# Designing a minibinder for a GIY-YIG nuclease

The target is a GIY-YIG nuclease family protein from Vibrionaceae.

Target sequence: MSLVAQTLLHASVADEKVDVSDVNVSDAIWSVYLIRDVRQRLYCGVTTNVARRFAEHQQGKIGAKALKGQGPLMLAWHQPIGDKRLAMQLEYRIKQLKKSQKEALVAKQCLLTDFANCRQLMSAAASG

Starting binder sequence: QNLPDPDIFKDKEYLQNMLKHELDDLGIGSEEQREEVKKKIDEAKSPEEILEIAEKVLEENKDSPNYPEAKEILEFMKEEVRKQ

This is the structural model for those sequences.
């Protein structure tokens, strides 16, 4: 028996049945994102799959009303957050930023932690 | 304002704006249904009433491709409103 087979045996001991109906979205990594429209506005959202959600916005059928007909769209910025509570709190705080502050995120001239209201949230989540 | 209120999820105006945004963001319901629901949300008198309106429209649209994410968001909001 090879070393690889012995390593995989550690994983098999914890094998238990998982209820598939419970697993999907609740285990997902939540991300926040900014989409730029043709008028250079920045739309903020939160999702478990940035690529899928951006494609939906581009296609327009199940995309946000604010983005419908506003193409070409660009995924200007996104960041994985992890926890859904933290991601939704950050989405709210990012929506309240001035346009120049959102543009600074897009241009990578600042981080979320450079804004006091976001930093406080992220620090509290890390310690708790 | 330097720092936001830590209980922002209990604020009626926040919930109105957030849930109207998420309704459009996730494409829940027809455009006509969404506009009708937004008016009801604007007329609501409490966080609990806003959540009841949002839950009704979500459950009327279980076949939406974004129903699972919408459900997660709604359940989070309900938990936050019920705390403290």

All structures and binding outcomes described here are computed predictions, not measurements.

## 1. P65W

Q: The binder's Pro65 sits in a loop and rests against the target's Ile62. Is P65W a predicted improvement on the starting design?

A: No, it is a predicted step backward. The variant cannot be placed reliably on the target, perhaps because tryptophan is too bulky for this spot. Proline stays.

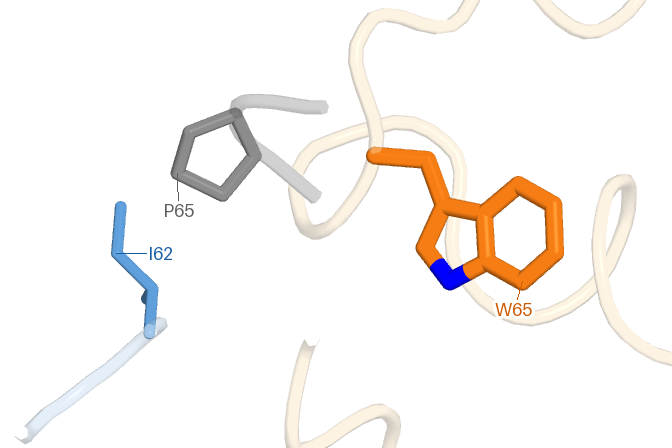
P65W laid onto the earlier pose, with the old side chain gray, the new one orange and target Ile62 blue. The close-ups each come from a single predicted structure, whose polar contacts are dashed; the discussion ignores those that don't recur across predictions.

## 2. L26M

Q: Leu26, in the binder's helix 1, only grazes the target's Arg53 and Ile62. With L26M, is predicted binding increased, decreased or unchanged?

A: Essentially unchanged. Methionine brushes Arg53, while binder His21 loses a hydrogen bond to the backbone of target Cys44. Swapping hydrophobic side chains at so marginal a contact seems to offer little, and leucine stays.

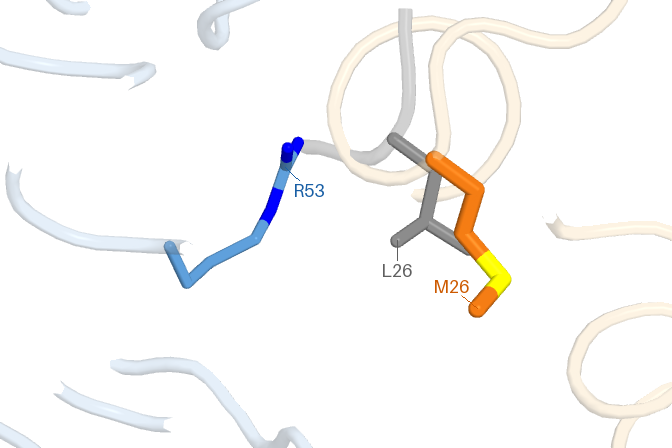
L26M beside target Arg53.

## 3. N66F

Q: The binder's loop residue Asn66 hydrogen-bonds to the target's Arg52 and Glu56. Is the N66F variant predicted to be the better binder?

A: No, it is predicted to be worse, and no dependable binding arrangement emerges. A phenyl ring cannot replace those hydrogen bonds and probably suits this charged patch poorly. Asparagine stays.

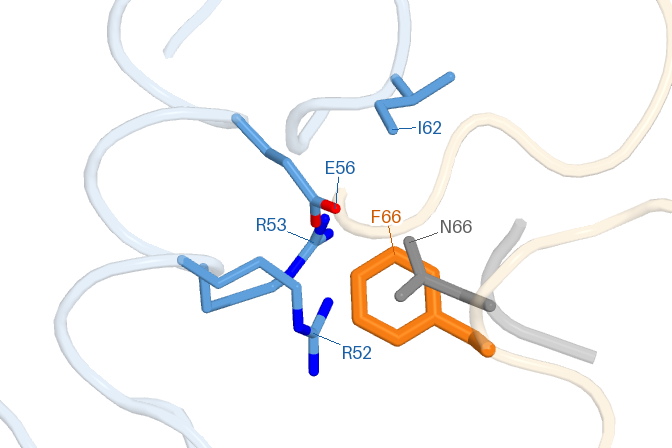
N66F laid onto the earlier pose, near target Arg52, Arg53, Glu56 and Ile62.

## 4. E31P

Q: Glu31, in the binder's helix 2, forms a salt bridge with the target's Lys68. Is E31P likely to gain or lose affinity?

A: It is predicted to lose affinity, and its position on the target is uncertain. Proline removes the charge and tends to disrupt helices, either of which could be responsible. The change is dropped.

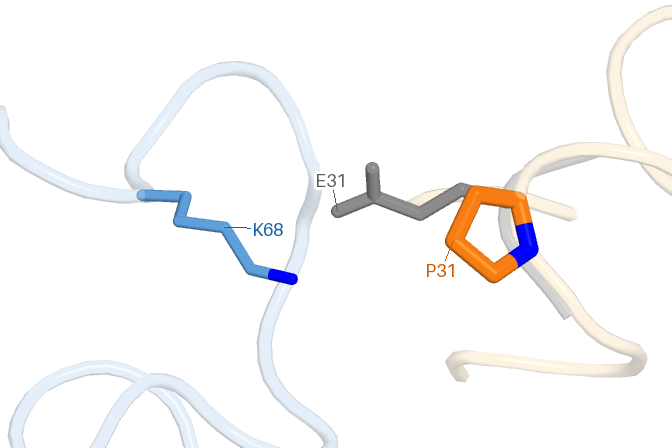
E31P laid onto the earlier pose, near target Lys68.

## 5. N66R

Q: N66R puts arginine in the binder loop where asparagine bonds to the target's Arg52 and Glu56. Is this a predicted improvement?

A: No, predicted binding falls, with no reliable placement. Arginine could in principle pair with Glu56, but it is long and may be repelled by target Arg52 and Arg53. Together with N66F, this suggests a preference for a small polar side chain, and Asn66 remains.

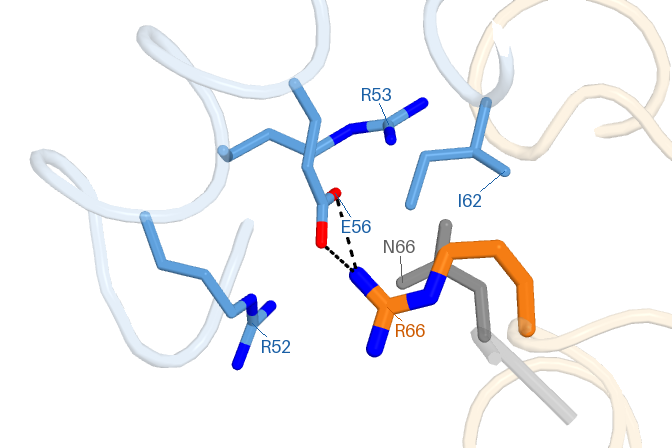
N66R near target Arg52, Arg53, Glu56 and Ile62.

## 6. P4S and D25N

Q: The binder's loop residue Pro4 touches target Arg93. Its Asp25, in helix 1, hydrogen-bonds to target Tyr33, Tyr43 and His57, and through its backbone to Arg53. Do P4S and D25N together increase predicted binding, decrease it or leave it unchanged?

A: They increase it, giving the best design so far. Ser4 makes no lasting contact. Asn25 keeps the tyrosine and Arg53 bonds and trades His57 for the backbone of target Val46, while binder Ile8 loses its contact with target Tyr92. A neutral amide that both donates and accepts hydrogen bonds may suit this site, but neither change is tested alone.

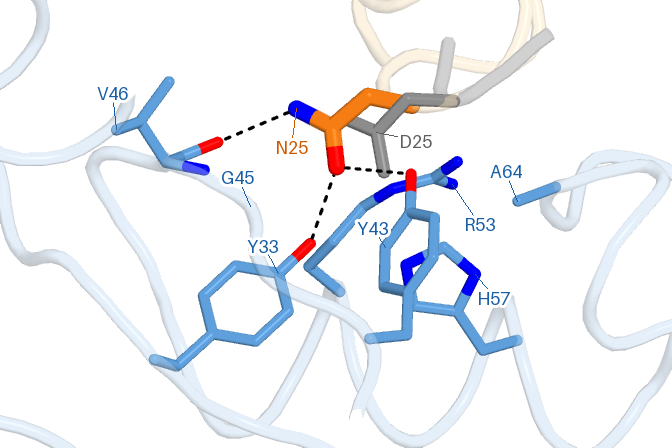
D25N among target residues including Tyr33, Tyr43, Val46, Arg53 and His57.

## 7. E69A and M77F

Q: In the binder's helix 4, Glu69 lies against target Trp30, hydrogen-bonds to Thr47 and Thr48, and pairs with Arg52. Binder Met77 touches target Met88. Is a variant with E69A and M77F predicted to bind better?

A: No, it is predicted to be far worse, with no trustworthy pose. Alanine cannot make glutamate's polar bonds, and phenylalanine may crowd Met88, though the two effects cannot be separated. Both changes are dropped.

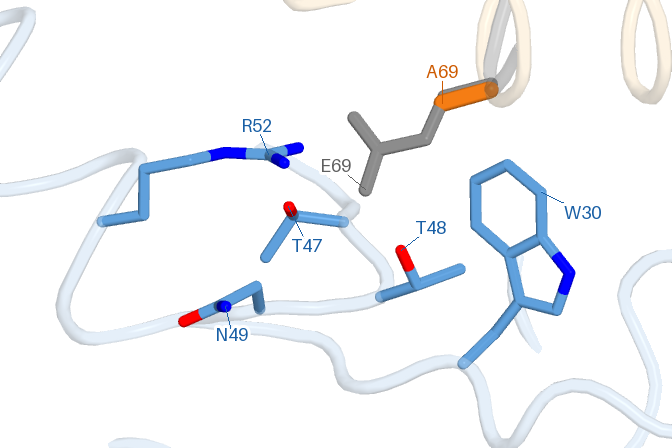
E69A laid onto the earlier pose, near target Trp30, Thr47, Thr48 and Arg52.

## 8. I8M

Q: In the best design so far, the binder's loop residue Ile8 has no consistent contact with the target. Is I8M likely to gain or lose affinity?

A: It is predicted to gain affinity and is carried forward. Met8 settles against target Gln89 and Tyr92. Its longer, more flexible side chain probably reaches a surface that branched isoleucine now misses.

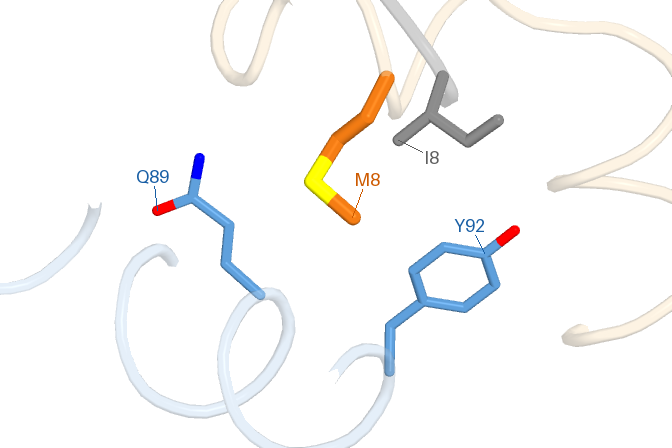
I8M beside target Gln89 and Tyr92.

## 9. I73M

Q: Ile73, in the binder's helix 4, nestles against target Trp30 and Met88. Is I73M a predicted improvement over the best design so far?

A: No, it is a predicted setback. Methionine touches the same residues, but binder Phe9 loses contact with target Gln89, and binder Met18 with target Glu91 and Tyr92. Compact isoleucine may seat the binder better, and it stays.

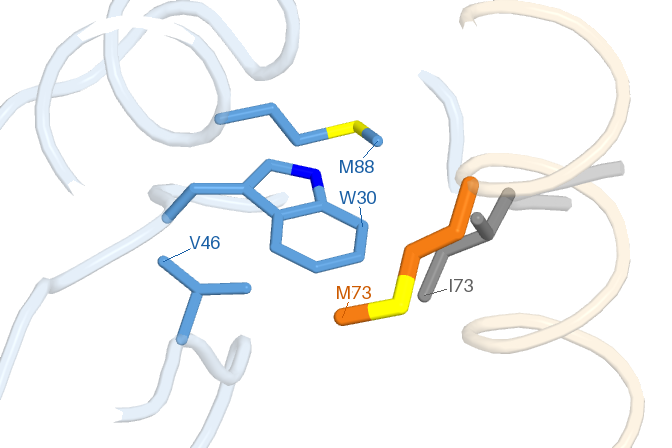
I73M near target Trp30, Val46 and Met88.

## 10. L26M

Q: With Ser4, Met8 and Asn25 in place, binder Leu26 still just skims target Arg53 and Ile62. With L26M here, is predicted binding increased, decreased or unchanged?

A: Decreased, so leucine stays. Methionine makes the same faint contacts, and binder Met18 loses touch with target Glu91. The contacts do not clearly explain why a change that is neutral in the starting design costs something here.

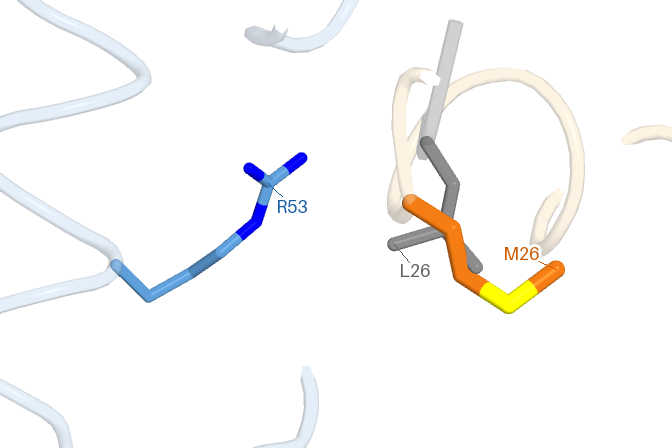
L26M next to target Arg53.

## 11. M18K

Q: Met18, in the binder's helix 1, leans on target Glu91 and Tyr92. Is the M18K variant predicted to be the better binder?

A: Yes, it is predicted to be far better and becomes the best design so far. Lys18 forms a salt bridge with Glu91. Binder His21 and Asn25 gain hydrogen bonds to target Tyr43 and His57 respectively, and the backbones of binder Asp24 and target Gly63 bond, although a few other contacts lapse. A positive charge probably complements Glu91 better than methionine does, and may offset repulsion between Glu91 and binder Glu22.

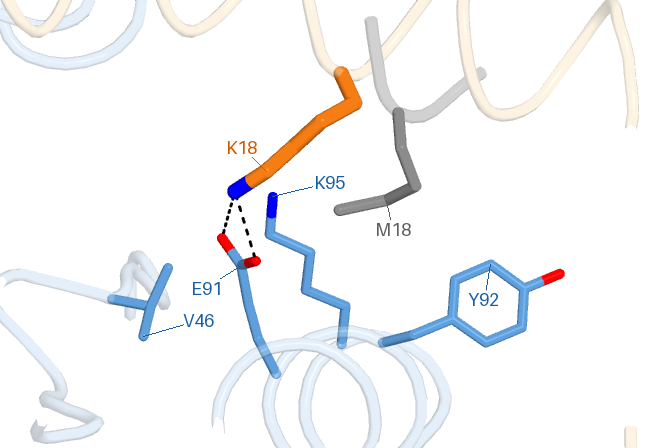
M18K near target Val46, Glu91, Tyr92 and Lys95.

## 12. P68E and F76Q

Q: In the binder's helix 4, Pro68 touches target Val25, and Phe76 lies across target Lys84, Arg85 and Met88. Is a variant with P68E and F76Q likely to gain or lose affinity?

A: It is predicted to lose a great deal. Neither new residue holds a contact, the binder shifts, and its Ile73 parts from target Met88. Replacing nonpolar surfaces with polar ones probably loosens this helix's grip, though each change's share is unknown. Neither is kept.

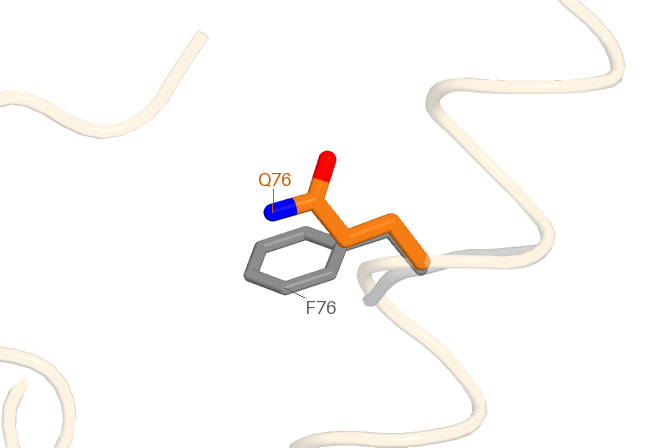
F76Q, with the old binder laid onto the new pose and no target residue close enough to draw.

## 13. D5P

Q: The binder's loop residue Asp5 has no regular partner on the target. Is D5P a predicted improvement?

A: No, it is predicted to be on par. Pro5 touches target Tyr92, and binder Phe9 gains that partner too but loses target Arg85 and Met88. Binder Met8 also loses target Gln89. Gains and losses appear to cancel, and aspartate stays.

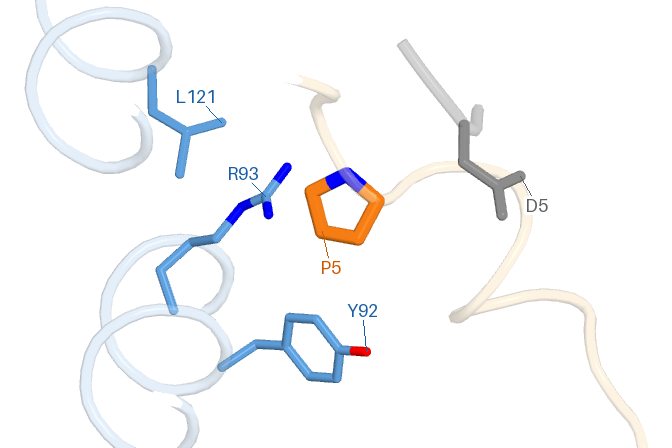
D5P near target Tyr92, Arg93 and Leu121, with the old binder laid onto the new pose.

## 14. E69K

Q: Binder Glu69 still touches target Trp30 and bonds to Thr47 and Thr48, with its salt bridge now to Arg53. With E69K, is predicted binding increased, decreased or unchanged?

A: Greatly decreased, and the variant finds no convincing position. Lysine cannot accept hydrogen bonds as glutamate does and would probably repel Arg53. This agrees with the variant containing E69A in pointing to a need for the acidic side chain, which stays.

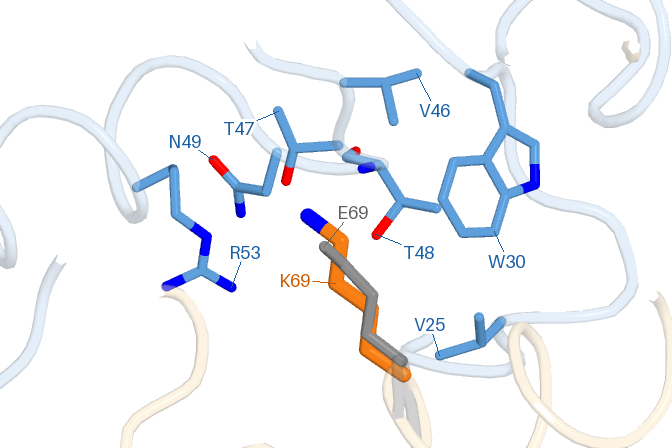
E69K laid onto the earlier pose, near target Trp30, Thr47, Thr48 and Arg53.

## 15. H21I and N25L

Q: In the binder's helix 1, His21 contacts and hydrogen-bonds to target Tyr43, while Asn25 bonds to target His57. Is a variant with H21I and N25L predicted to bind better?

A: No, it is predicted to be far worse. Ile21 only brushes Tyr43, Leu25 scarcely reaches target Tyr33 and Leu73, and binder Phe9 loses its contacts. The pair seems to give up hydrogen bonds without gaining close packing, though neither change can be blamed alone. Both are dropped.

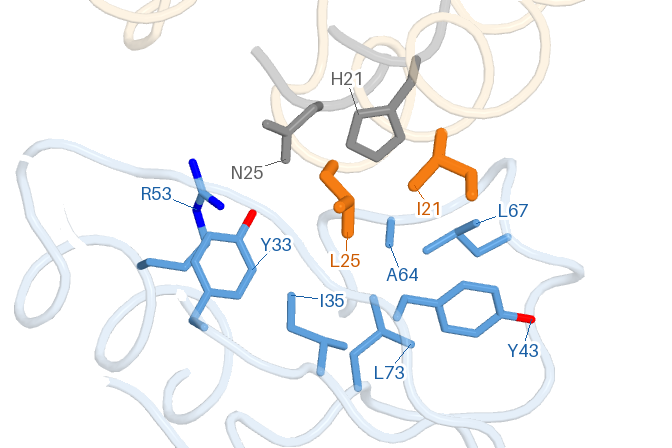
H21I and N25L among target residues including Tyr33, Tyr43, Arg53 and Leu73.

## 16. P65Q

Q: The binder's loop residue Pro65 now hydrogen-bonds through its backbone to target Arg52. Is P65Q likely to gain or lose affinity?

A: Likely neither, as predicted affinity holds. Gln65 bonds to target Glu56, while binder Pro68 and Glu72 lose packing against target Val25 and Ser26 respectively. The position seems to tolerate a slender polar residue better than bulky tryptophan, but with no gain, proline stays.

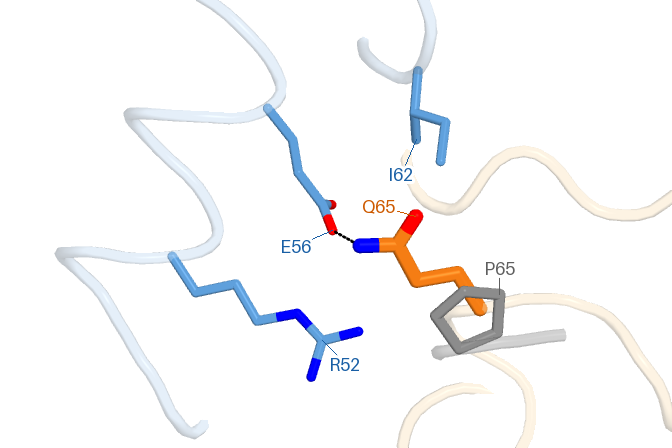
P65Q near target Arg52, Glu56 and Ile62.

## What this target wants from a binder

The best design overall carries P4S, I8M, M18K and D25N. It is predicted to bind far better than the starting design, and its interface is modelled with confidence.

Final binder sequence: QNLSDPDMFKDKEYLQNKLKHELDNLGIGSEEQREEVKKKIDEAKSPEEILEIAEKVLEENKDSPNYPEAKEILEFMKEEVRKQ

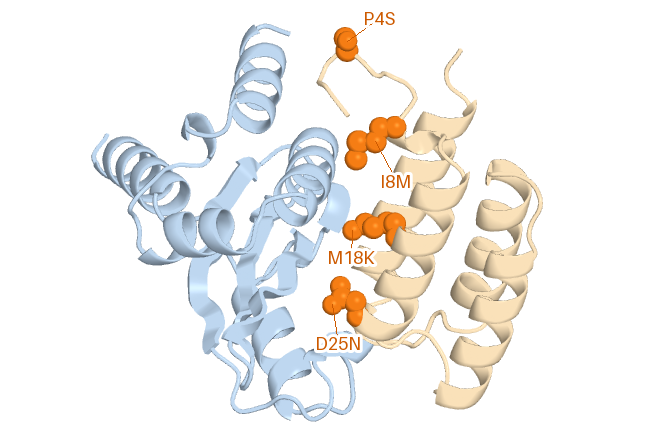
The final complex, with the target pale blue, the binder pale orange and the changed side chains as orange spheres.

Along the binder's helix 1, the predictions favor matched polar groups: a positive charge at position 18 for target Glu91, and hydrogen-bonding side chains at 21 and 25 for target Tyr43 and His57. In the preceding loop, they favor flexible, hydrophobic methionine at 8 against target Gln89 and Tyr92.

Around helix 4, they favor small, polar asparagine at 66 near target Glu56, and glutamate at 69 for target Thr47, Thr48 and Arg53. Isoleucine at 73 fits target Trp30 and Met88, and phenylalanine at 76 extends that packing. The evidence for positions 21, 25 and 76 comes only from paired changes.

The predictions weigh against reversing the charge at 69, placing bulky residues at 65 or 66, or putting proline at 31 in helix 2. They also disfavor making 21 and 25 hydrophobic together, or 68 and 76 polar together.